# Fitting a nanobody to the helices of TOM20

This site on TOM20, a mitochondrial import receptor subunit, posed a mixed chemical problem. Its helices placed greasy side chains beside glutamines and glutamates, so a binder had to cover nonpolar surface without stranding polar groups. All structures and effects on binding described here came from computation, not experiment.

Target: MIGLPDLKDVEAVQKFFLEEVQLGEELLARGDYEKGVDHLSNAVSVCGQPQQLLQVLQQTLPHPVFQMLIQRLPAVRQRFLAGMTAQNLVEDDVE

Starting nanobody: QVQLVESGGGLVQTGDSLRLSCAASGRSLSEFYVGWFRQAPGKERELVAAILGRIGLLYYADFAKGRFTISRDNAKNMLYLRMSSLKPEDTAVYYCAAKERGVRGFGAKDFGYWGQGTQVTVSS

Structure prediction before any mutation:
């Protein structure tokens, strides 16, 4: 289970993105495709331009691994959207 | 051990382009996570751009997106930062940096190998 960063904290989101990409890449290199894909889909889900990231991943990942990523994205994005909503319910959307 | 030497800095005008180079020796840059940092006077070092592993994903800080391009030439063991549409706010010392695989994080404290830095000054 991943810990969600404070989605309003740009620096925390940046840190989360970079660490998830790093861990995902390392797990894939060891052959742990399931966990590697989980971490990469977390990174895609917080990425500001996910289409560009997905194009790179499609060109660089083995096709079965990329398909695993695509299959996981909807659920991961739903979890992040739910997390954003929960964070917003705690406070008004002020600076 | 890897040695990193930056070059290509200088004084330019707003709107100009500049390419920074980083020559690596001792070990291949492909063994590391690599990136560029910058430090303006009175500020902390901040990550500008990084290459995020073997699969070649690229990271850019918000201020760099659309203006800067990081690239690597493994055959020459070189890291580059092409900067365009330069602004006075980009004035800083720019550093080439490398981090061992397995070291977590992409803050300045997480990178173990640094060049000497190259000054970029952008006049109004």
């Amino acid at each position: 289970m991943i810990g969600l960063p404070d989605l309003k904290d740009v620096e925390a989101v940046q840190k989360f993105f970079l660490e998830e990409v790093q861990l995902g890449e390392e797990l894939l290199a060891r052959g742990d495709y399931e966990k590697g894909v989980d971490h990469l889909s977390n990174a895609v889900s917080v990425c500001g331009q996910p289409q560009q990231l997905l194009q790179v991943l499609q060109q660089t990942l083995p096709h079965p691994v990329f398909q695993m990523l695509i299959q996981r994205l909807p659920a991961v994005r739903q979890r992040f959207l739910a997390g954003m909503t929960a964070q917003n319910l705690v406070e008004d959307d002020v600076e | 051990q890897v040695q990193l030497v930056e070059s290509g800095g200088g004084l330019v005008q707003t709107g100009d382009s500049l390419r920074l180079s980083c020559a690596a020796s001792g070990r291949s840059l492909s063994e590391f996570y690599v990136g560029w940092f910058r430090q303006a006077p009175g500020k902390e070092r901040e990550l500008v751009a990084a290459i995020l592993g073997r699969i070649g994903l690229l990271y850019y800080a918000d201020f760099a997106k659309g203006r800067f391009t990081i690239s690597r030439d493994n055959a020459k063991n070189m890291l580059y930062l092409r900067m365009s549409s330069l602004k006075p706010e980009d004035t800083a010392v720019y550093y080439c940096a490398a981090k061992e695989r397995g070291v977590r994080g992409f803050g300045a404290k997480d990178f173990g190998y640094w060049g000497q830095g190259t000054q970029v000054t952008v006049s109004s």

Numbering runs sequentially along each chain, without an antibody scheme. Each design was built on and compared with the incumbent, the best design up to that point.

## 1. Positions 54 and 106

Arginine 54 to glutamine replaced a salt-bridge partner of target Glu25, and phenylalanine 106 to leucine replaced a ring lying against target Leu18 and Gln22. Given both, the binder was predicted to bind far worse. No reliable pose emerged, and the loss could not be assigned to either substitution.

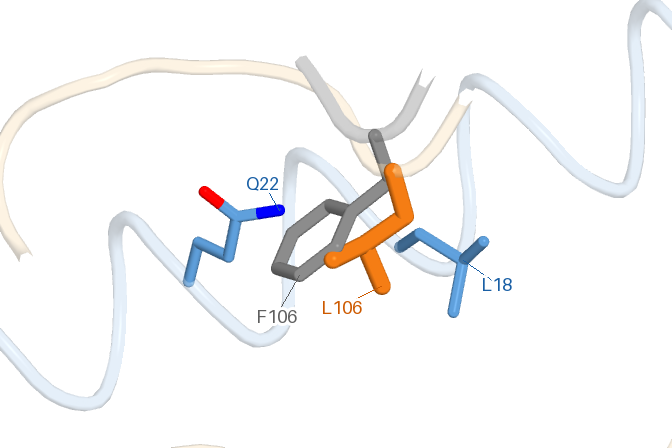
Phenylalanine 106 to leucine near target Leu18 and Gln22, with the old side chain gray, the new one orange and target residues blue. Only one of the repeated predictions is pictured each time, with dashes for its possible hydrogen bonds; some don't hold up in repeat predictions, and the text doesn't count them.

## 2. Position 59

Tyrosine 59 to methionine changed a residue that hydrogen-bonded to target Gln14 and covered Phe17 and Leu18. Against the incumbent, modelled binding was far weaker. The complex could not be placed with confidence; a flexible chain was probably a poor substitute for a broad ring.

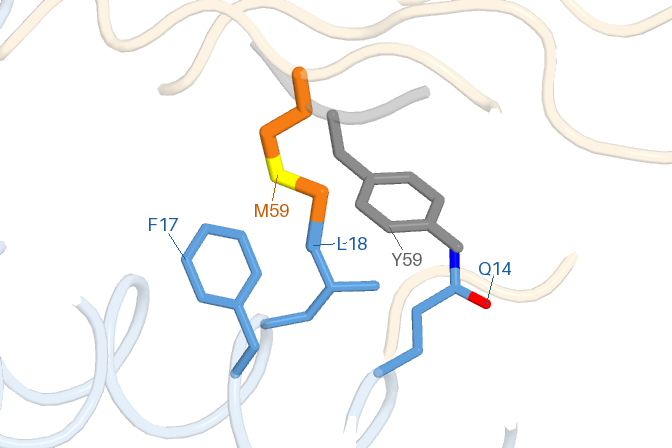
Tyrosine 59 to methionine near target Gln14, Phe17 and Leu18.

## 3. Positions 52 and 57

Leucine 52 to phenylalanine enlarged a residue touching target Leu18 and Val21; leucine 57 to phenylalanine enlarged one touching target Val21, Leu53, Val56 and Leu57. Predicted affinity rose, and this became the incumbent. Binder Phe52 additionally reached target Gln22 and Glu25, while binder Phe57 met target Phe17, Gln52 and Leu53. The binder's Leu58 backbone gained a hydrogen bond to target Gln52. Together, the rings may have covered the helices more fully.

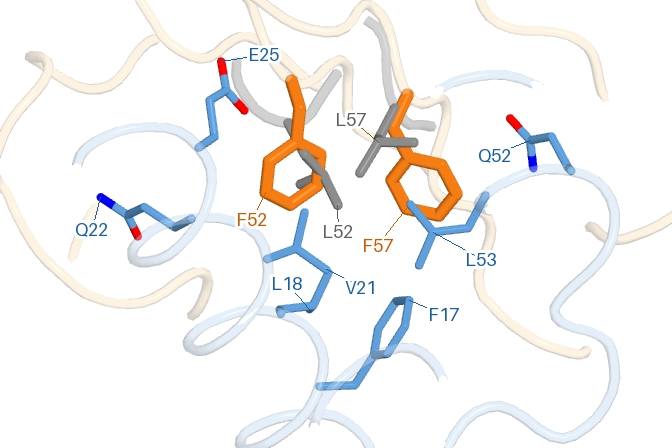
Leucines 52 and 57 to phenylalanine among target Phe17, Leu18, Val21, Gln22, Glu25, Gln52 and Leu53.

## 4. Positions 57 and 106

Phenylalanine 57 to tryptophan enlarged the ring beside target Phe17, Gln52 and Leu53, and phenylalanine 106 to tyrosine added a hydroxyl near target Leu18 and Gln22. The variant was computed to bind far less strongly than the incumbent. It had no dependable pose, and crowding at either position was possible.

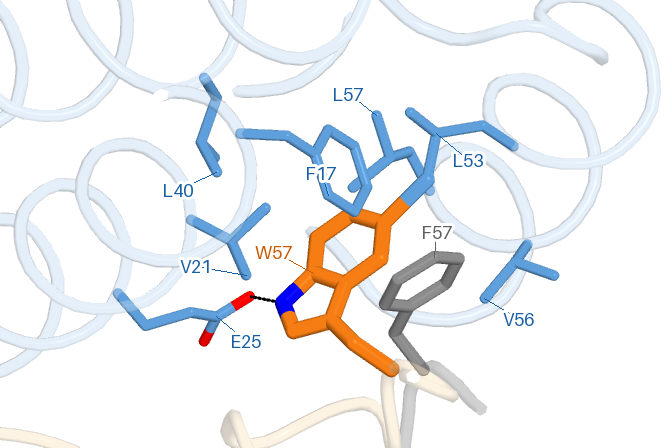
Phenylalanine 57 to tryptophan among target Phe17, Val21, Leu53, Val56 and Leu57.

## 5. Position 106

Phenylalanine 106 to histidine altered only the ring against target Leu18 and Gln22. With histidine, the binder was expected to bind far worse. The new ring kept both neighbors, reached target Glu19 and hydrogen-bonded to Gln22, but binder residues 52, 55 and 57 lost contacts. A smaller, polar ring probably suited Leu18 poorly, despite the added bond.

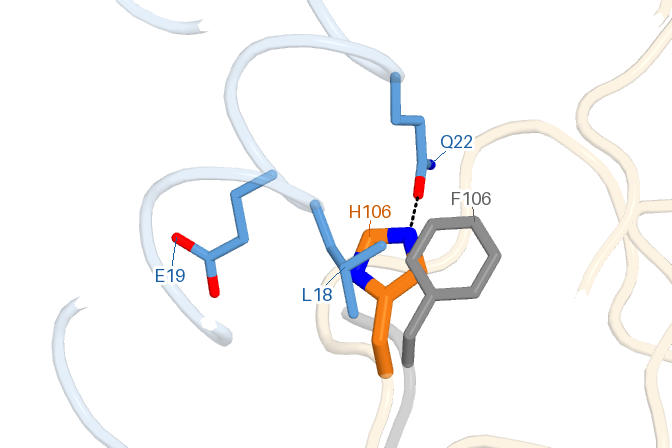
Phenylalanine 106 to histidine beside target Leu18, Glu19 and Gln22.

## 6. Positions 52, 54 and 103

Phenylalanine 52 to arginine came with arginine 54 to lysine and valine 103 to glycine. The old residues had, respectively, covered target Leu18, Val21, Gln22 and Glu25; touched Glu25 and Ala29; and made a backbone hydrogen bond to Gln22. Predicted binding was far weaker than the incumbent's. No credible pose remained. Charge beside the target's nonpolar residues was one plausible, unisolated cause.

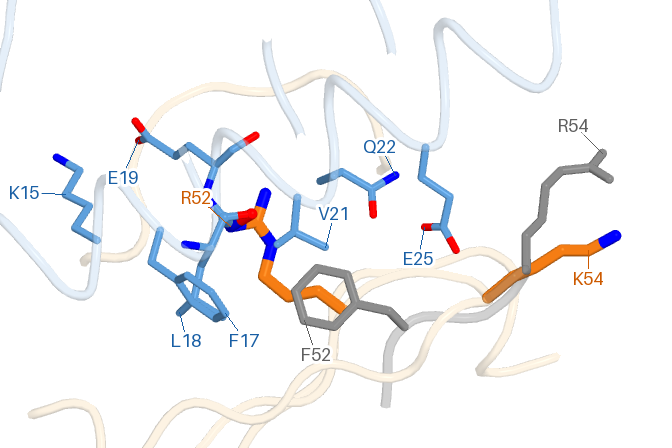
Phenylalanine 52 to arginine and arginine 54 to lysine near target Leu18, Val21, Gln22 and Glu25.

## 7. Position 33

Tyrosine 33 to arginine replaced a CDR1 residue that rested against target Gln22 and Glu25 and hydrogen-bonded to Glu26. Computed affinity fell sharply. The pose became uncertain, suggesting that a positive charge near the glutamates could not replace tyrosine's shape and hydroxyl.

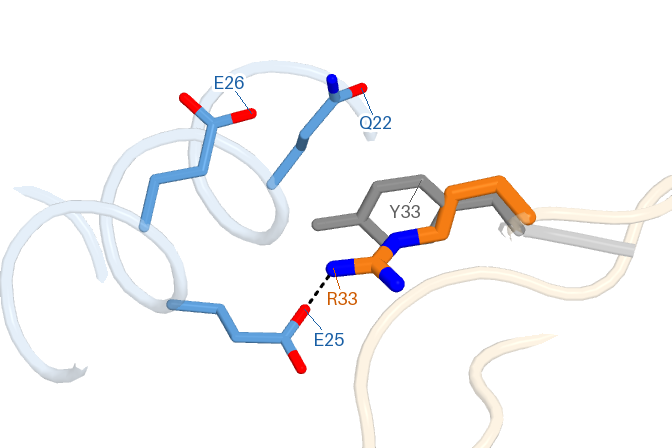
Tyrosine 33 to arginine near target Gln22, Glu25 and Glu26.

## 8. Position 57

Phenylalanine 57 to tyrosine added a hydroxyl to the ring touching target Phe17, Gln52 and Leu53. The variant was modelled as binding more strongly and became the incumbent. Tyrosine kept those neighbors and added target Val56, which binder Ile55 released; binder Arg104 also reached target Glu19. No hydrogen bond from the hydroxyl appeared, so the gain may have reflected better seating.

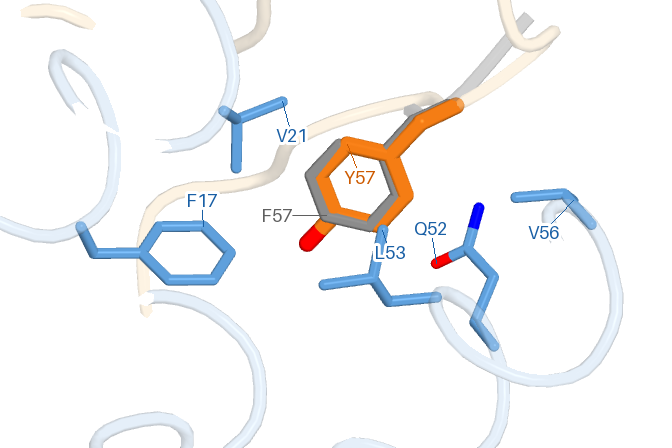
Phenylalanine 57 to tyrosine among target Phe17, Val21, Gln52, Leu53 and Val56.

## 9. Positions 53, 55 and 59

Glycine 53 to proline, isoleucine 55 to leucine and tyrosine 59 to tryptophan all fell in CDR2. The glycine had grazed target Glu25, the isoleucine had contacted target Glu25 and Leu57, and the tyrosine had covered target Gln14, Phe17 and Leu18. So altered, the binder was predicted to bind better, and it became the incumbent.

All three positions kept their neighbors, although the hydrogen bond to target Gln14 disappeared, as did binder Arg101's salt bridge to target Glu25. A stiffer loop or broader ring might have helped, but no substitution was isolated.

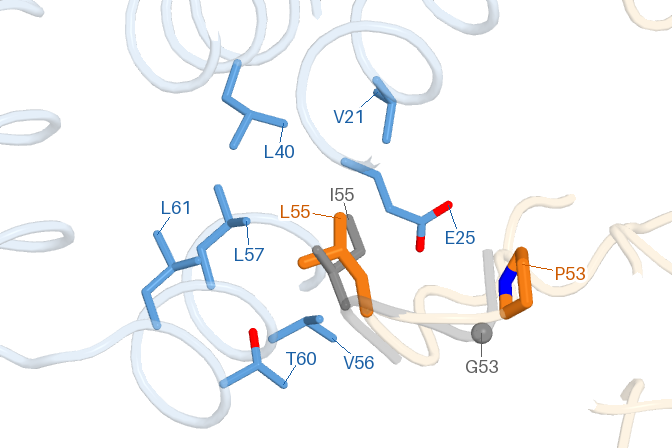
Isoleucine 55 to leucine and glycine 53 to proline near target Val21, Glu25, Val56 and Leu57.

## 10. Positions 33, 54 and 55

Tyrosine 33 to phenylalanine removed a hydroxyl bonded to target Glu25 and Glu26. Arginine 54 to asparagine and leucine 55 to alanine shortened residues that both touched target Glu25 and reached its Ala29 and Leu57, respectively. Beside the incumbent, modelled binding was far weaker. Binder Phe33 retained only target Gln22, Ala55 made just glancing contact, and the backbone hydrogen bonds from 54 and 55 to target Glu25 vanished. The combined loss around the glutamates was the likely cause.

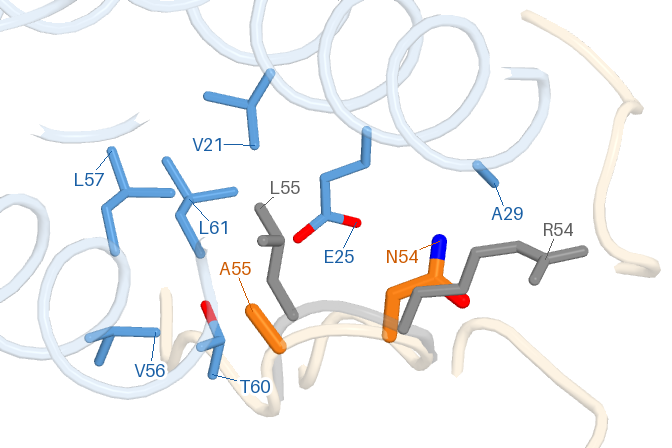
Leucine 55 to alanine and arginine 54 to asparagine near target Glu25, Ala29, Val56, Leu57 and Thr60.

## 11. Positions 57 and 59

Tyrosine 57 to leucine and tryptophan 59 to tyrosine restored two starting residues. The outgoing rings had shared target Phe17, with 57 also touching Gln52, Leu53 and Val56, and 59 touching Gln14 and Leu18. Predicted affinity fell. Binder Leu57 gained target Val21 but lost Phe17 and Gln52, while binder Tyr59 regained its hydrogen bond to target Gln14. That bond apparently could not offset the reduced aromatic surface.

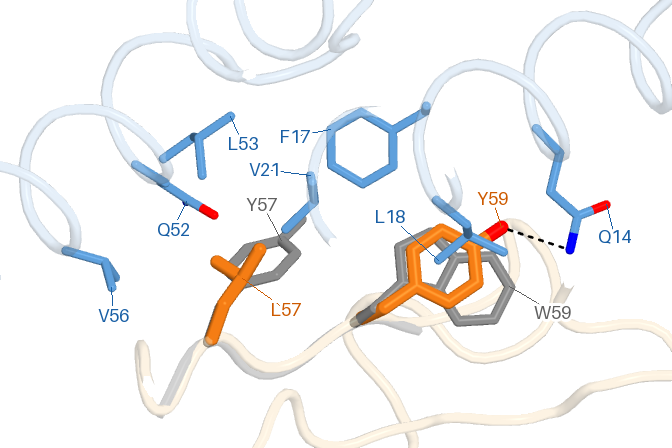
Tyrosine 57 to leucine and tryptophan 59 to tyrosine near target Gln14, Phe17, Leu18, Val21, Gln52 and Leu53.

## 12. Positions 52, 55 and 99

Phenylalanine 52 to serine removed the ring over target Leu18 and Val21, leucine 55 to glutamate added charge beside target Glu25, and lysine 99 to asparagine shortened a hydrogen-bond partner of target Gln22. This variant was computed to bind far less strongly. Without a trustworthy pose, lost nonpolar cover and charge repulsion remained only candidate explanations.

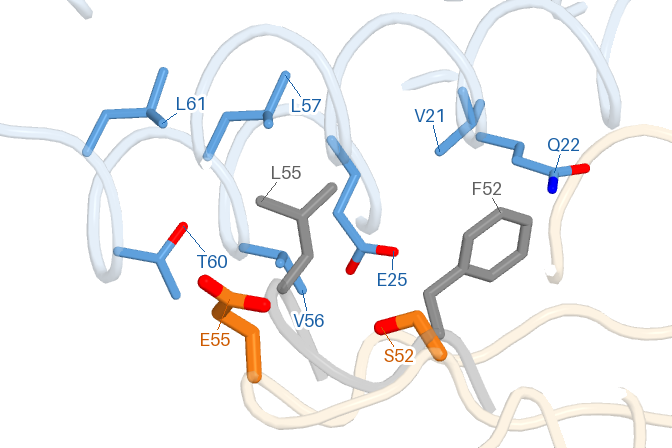
Leucine 55 to glutamate and phenylalanine 52 to serine, overlaid on the incumbent's pose near target Val21, Gln22, Glu25 and Leu57.

## 13. Position 52

Phenylalanine 52 to leucine reverted the residue spanning target Leu18, Val21, Gln22 and Glu25. Given leucine, the binder was expected to bind worse. Contact with target Leu18 disappeared, along with binder Gly102's backbone hydrogen bond to target Glu26. The ring's greater reach probably mattered.

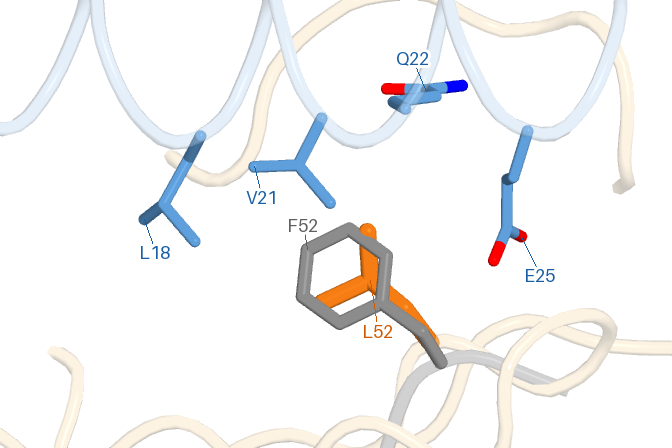
Phenylalanine 52 to leucine beside target Leu18, Val21, Gln22 and Glu25.

## 14. Positions 102 and 104

In CDR3, glycine 102 to valine changed a residue whose backbone bonded to target Glu26, and arginine 104 to leucine changed one lying against target Glu19 and Leu23. Variant and incumbent were predicted to bind about equally, so the incumbent stayed. Binder Val102 made no lasting contact, but Leu104 kept the arginine's neighbors and added target Gln22. New polar contacts, including a salt bridge from binder Arg54 to target Glu26, may have balanced the losses.

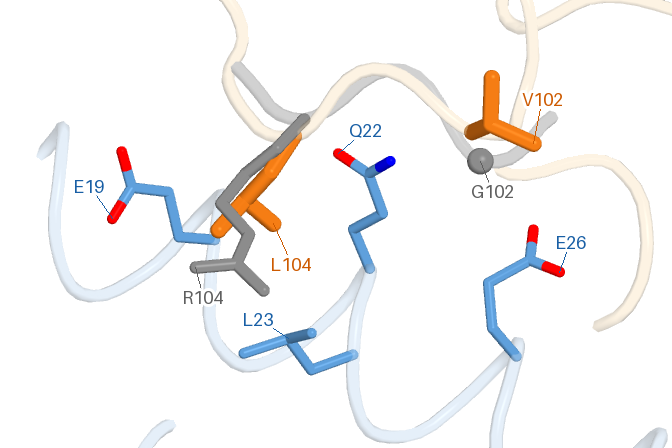
Arginine 104 to leucine and glycine 102 to valine near target Glu19, Gln22, Leu23 and Glu26.

## 15. Positions 58 and 102

Leucine 58 to glutamine and glycine 102 to histidine changed residues with backbone hydrogen bonds to target Gln52 and Glu26, respectively. Computed affinity stayed about level, and neither substitution was kept. Both bonds disappeared, while binder Arg101's backbone gained one to target Gln22. The lost bonds seemed dispensable or replaceable.

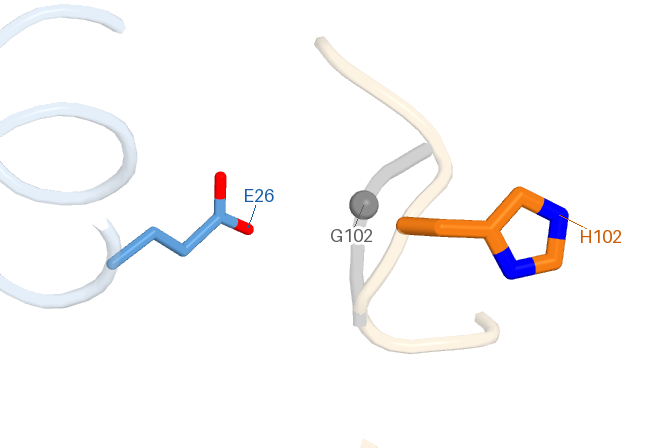
Glycine 102 to histidine near target Glu26.

## 16. Positions 54 and 59

Arginine 54 to lysine preserved the charge beside target Glu25 and Ala29, while tryptophan 59 to valine removed the ring over target Gln14, Phe17 and Leu18. The variant was modelled as binding less strongly. Lysine lost target Ala29, and valine reached only target Leu18. Reduced cover at 59 fitted the earlier methionine result, though lysine may have contributed.

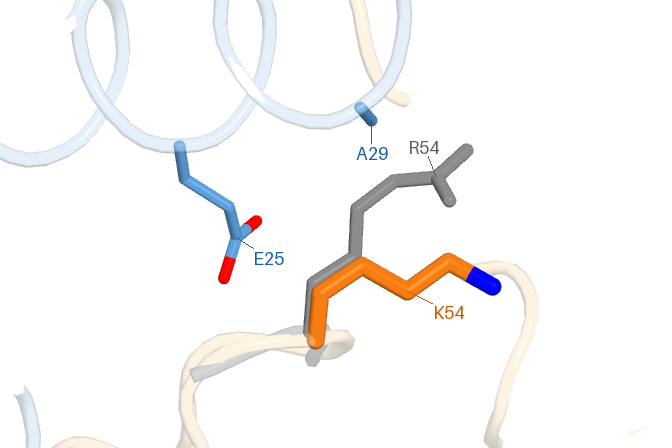
Arginine 54 to lysine near target Glu25 and Ala29.

## 17. Positions 52 and 102

Phenylalanine 52 to leucine, at the ring spanning target Leu18 to Glu25, was paired with glycine 102 to serine, at the backbone bonded to target Glu26. With both, the binder was predicted to bind worse. The Leu18 contact and Glu26 bond were again lost. Leucine alone had done the same, making it the likelier cause.

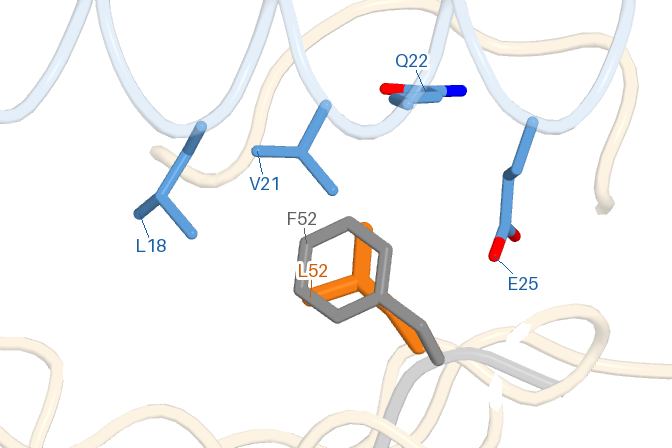
Phenylalanine 52 to leucine near target Leu18, Val21, Gln22 and Glu25.

## What the predictions favored

Design 9 was the best overall, predicted to bind far better than the start and with a confidently modelled interface. It carried Phe52, Pro53, Leu55, Tyr57 and Trp59, all in the binder's CDR2.

Final nanobody: QVQLVESGGGLVQTGDSLRLSCAASGRSLSEFYVGWFRQAPGKERELVAAIFPRLGYLWYADFAKGRFTISRDNAKNMLYLRMSSLKPEDTAVYYCAAKERGVRGFGAKDFGYWGQGTQVTVSS

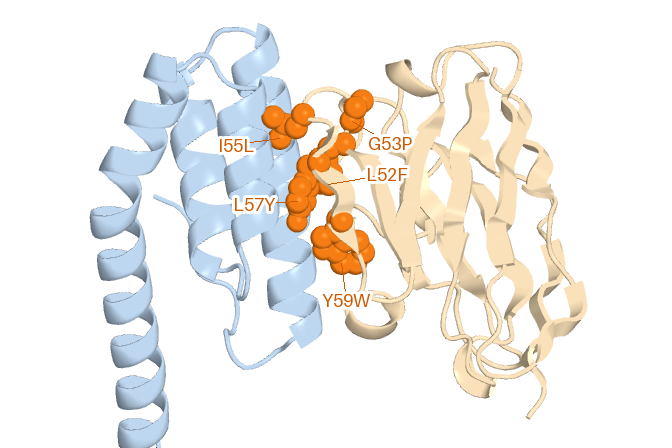
The final complex, with the target pale blue, the binder pale orange and side chains differing from the start as orange spheres.

The predictions favored aromatic cover on the target's nonpolar surface: binder Phe52 over target Leu18 and Val21, Tyr57 between target Phe17 and Leu53, a broad ring at 59 over target Phe17 and Leu18, and Phe106 against target Leu18. At the polar end, they favored binder Tyr33 bonding to target Glu25 and Glu26, with Arg54 and Leu55 holding Glu25 through their backbones. The binder's Lys99 and CDR3 backbone bonded to target Gln22, while positions 58, 102 and 104 appeared tolerant.

The predictions argued against leucine at binder position 52, methionine at 59, histidine at 106 and arginine at 33. Less certainly, since these came in combinations, they disfavored tryptophan at 57, charge at 52, and small or acidic side chains at 55.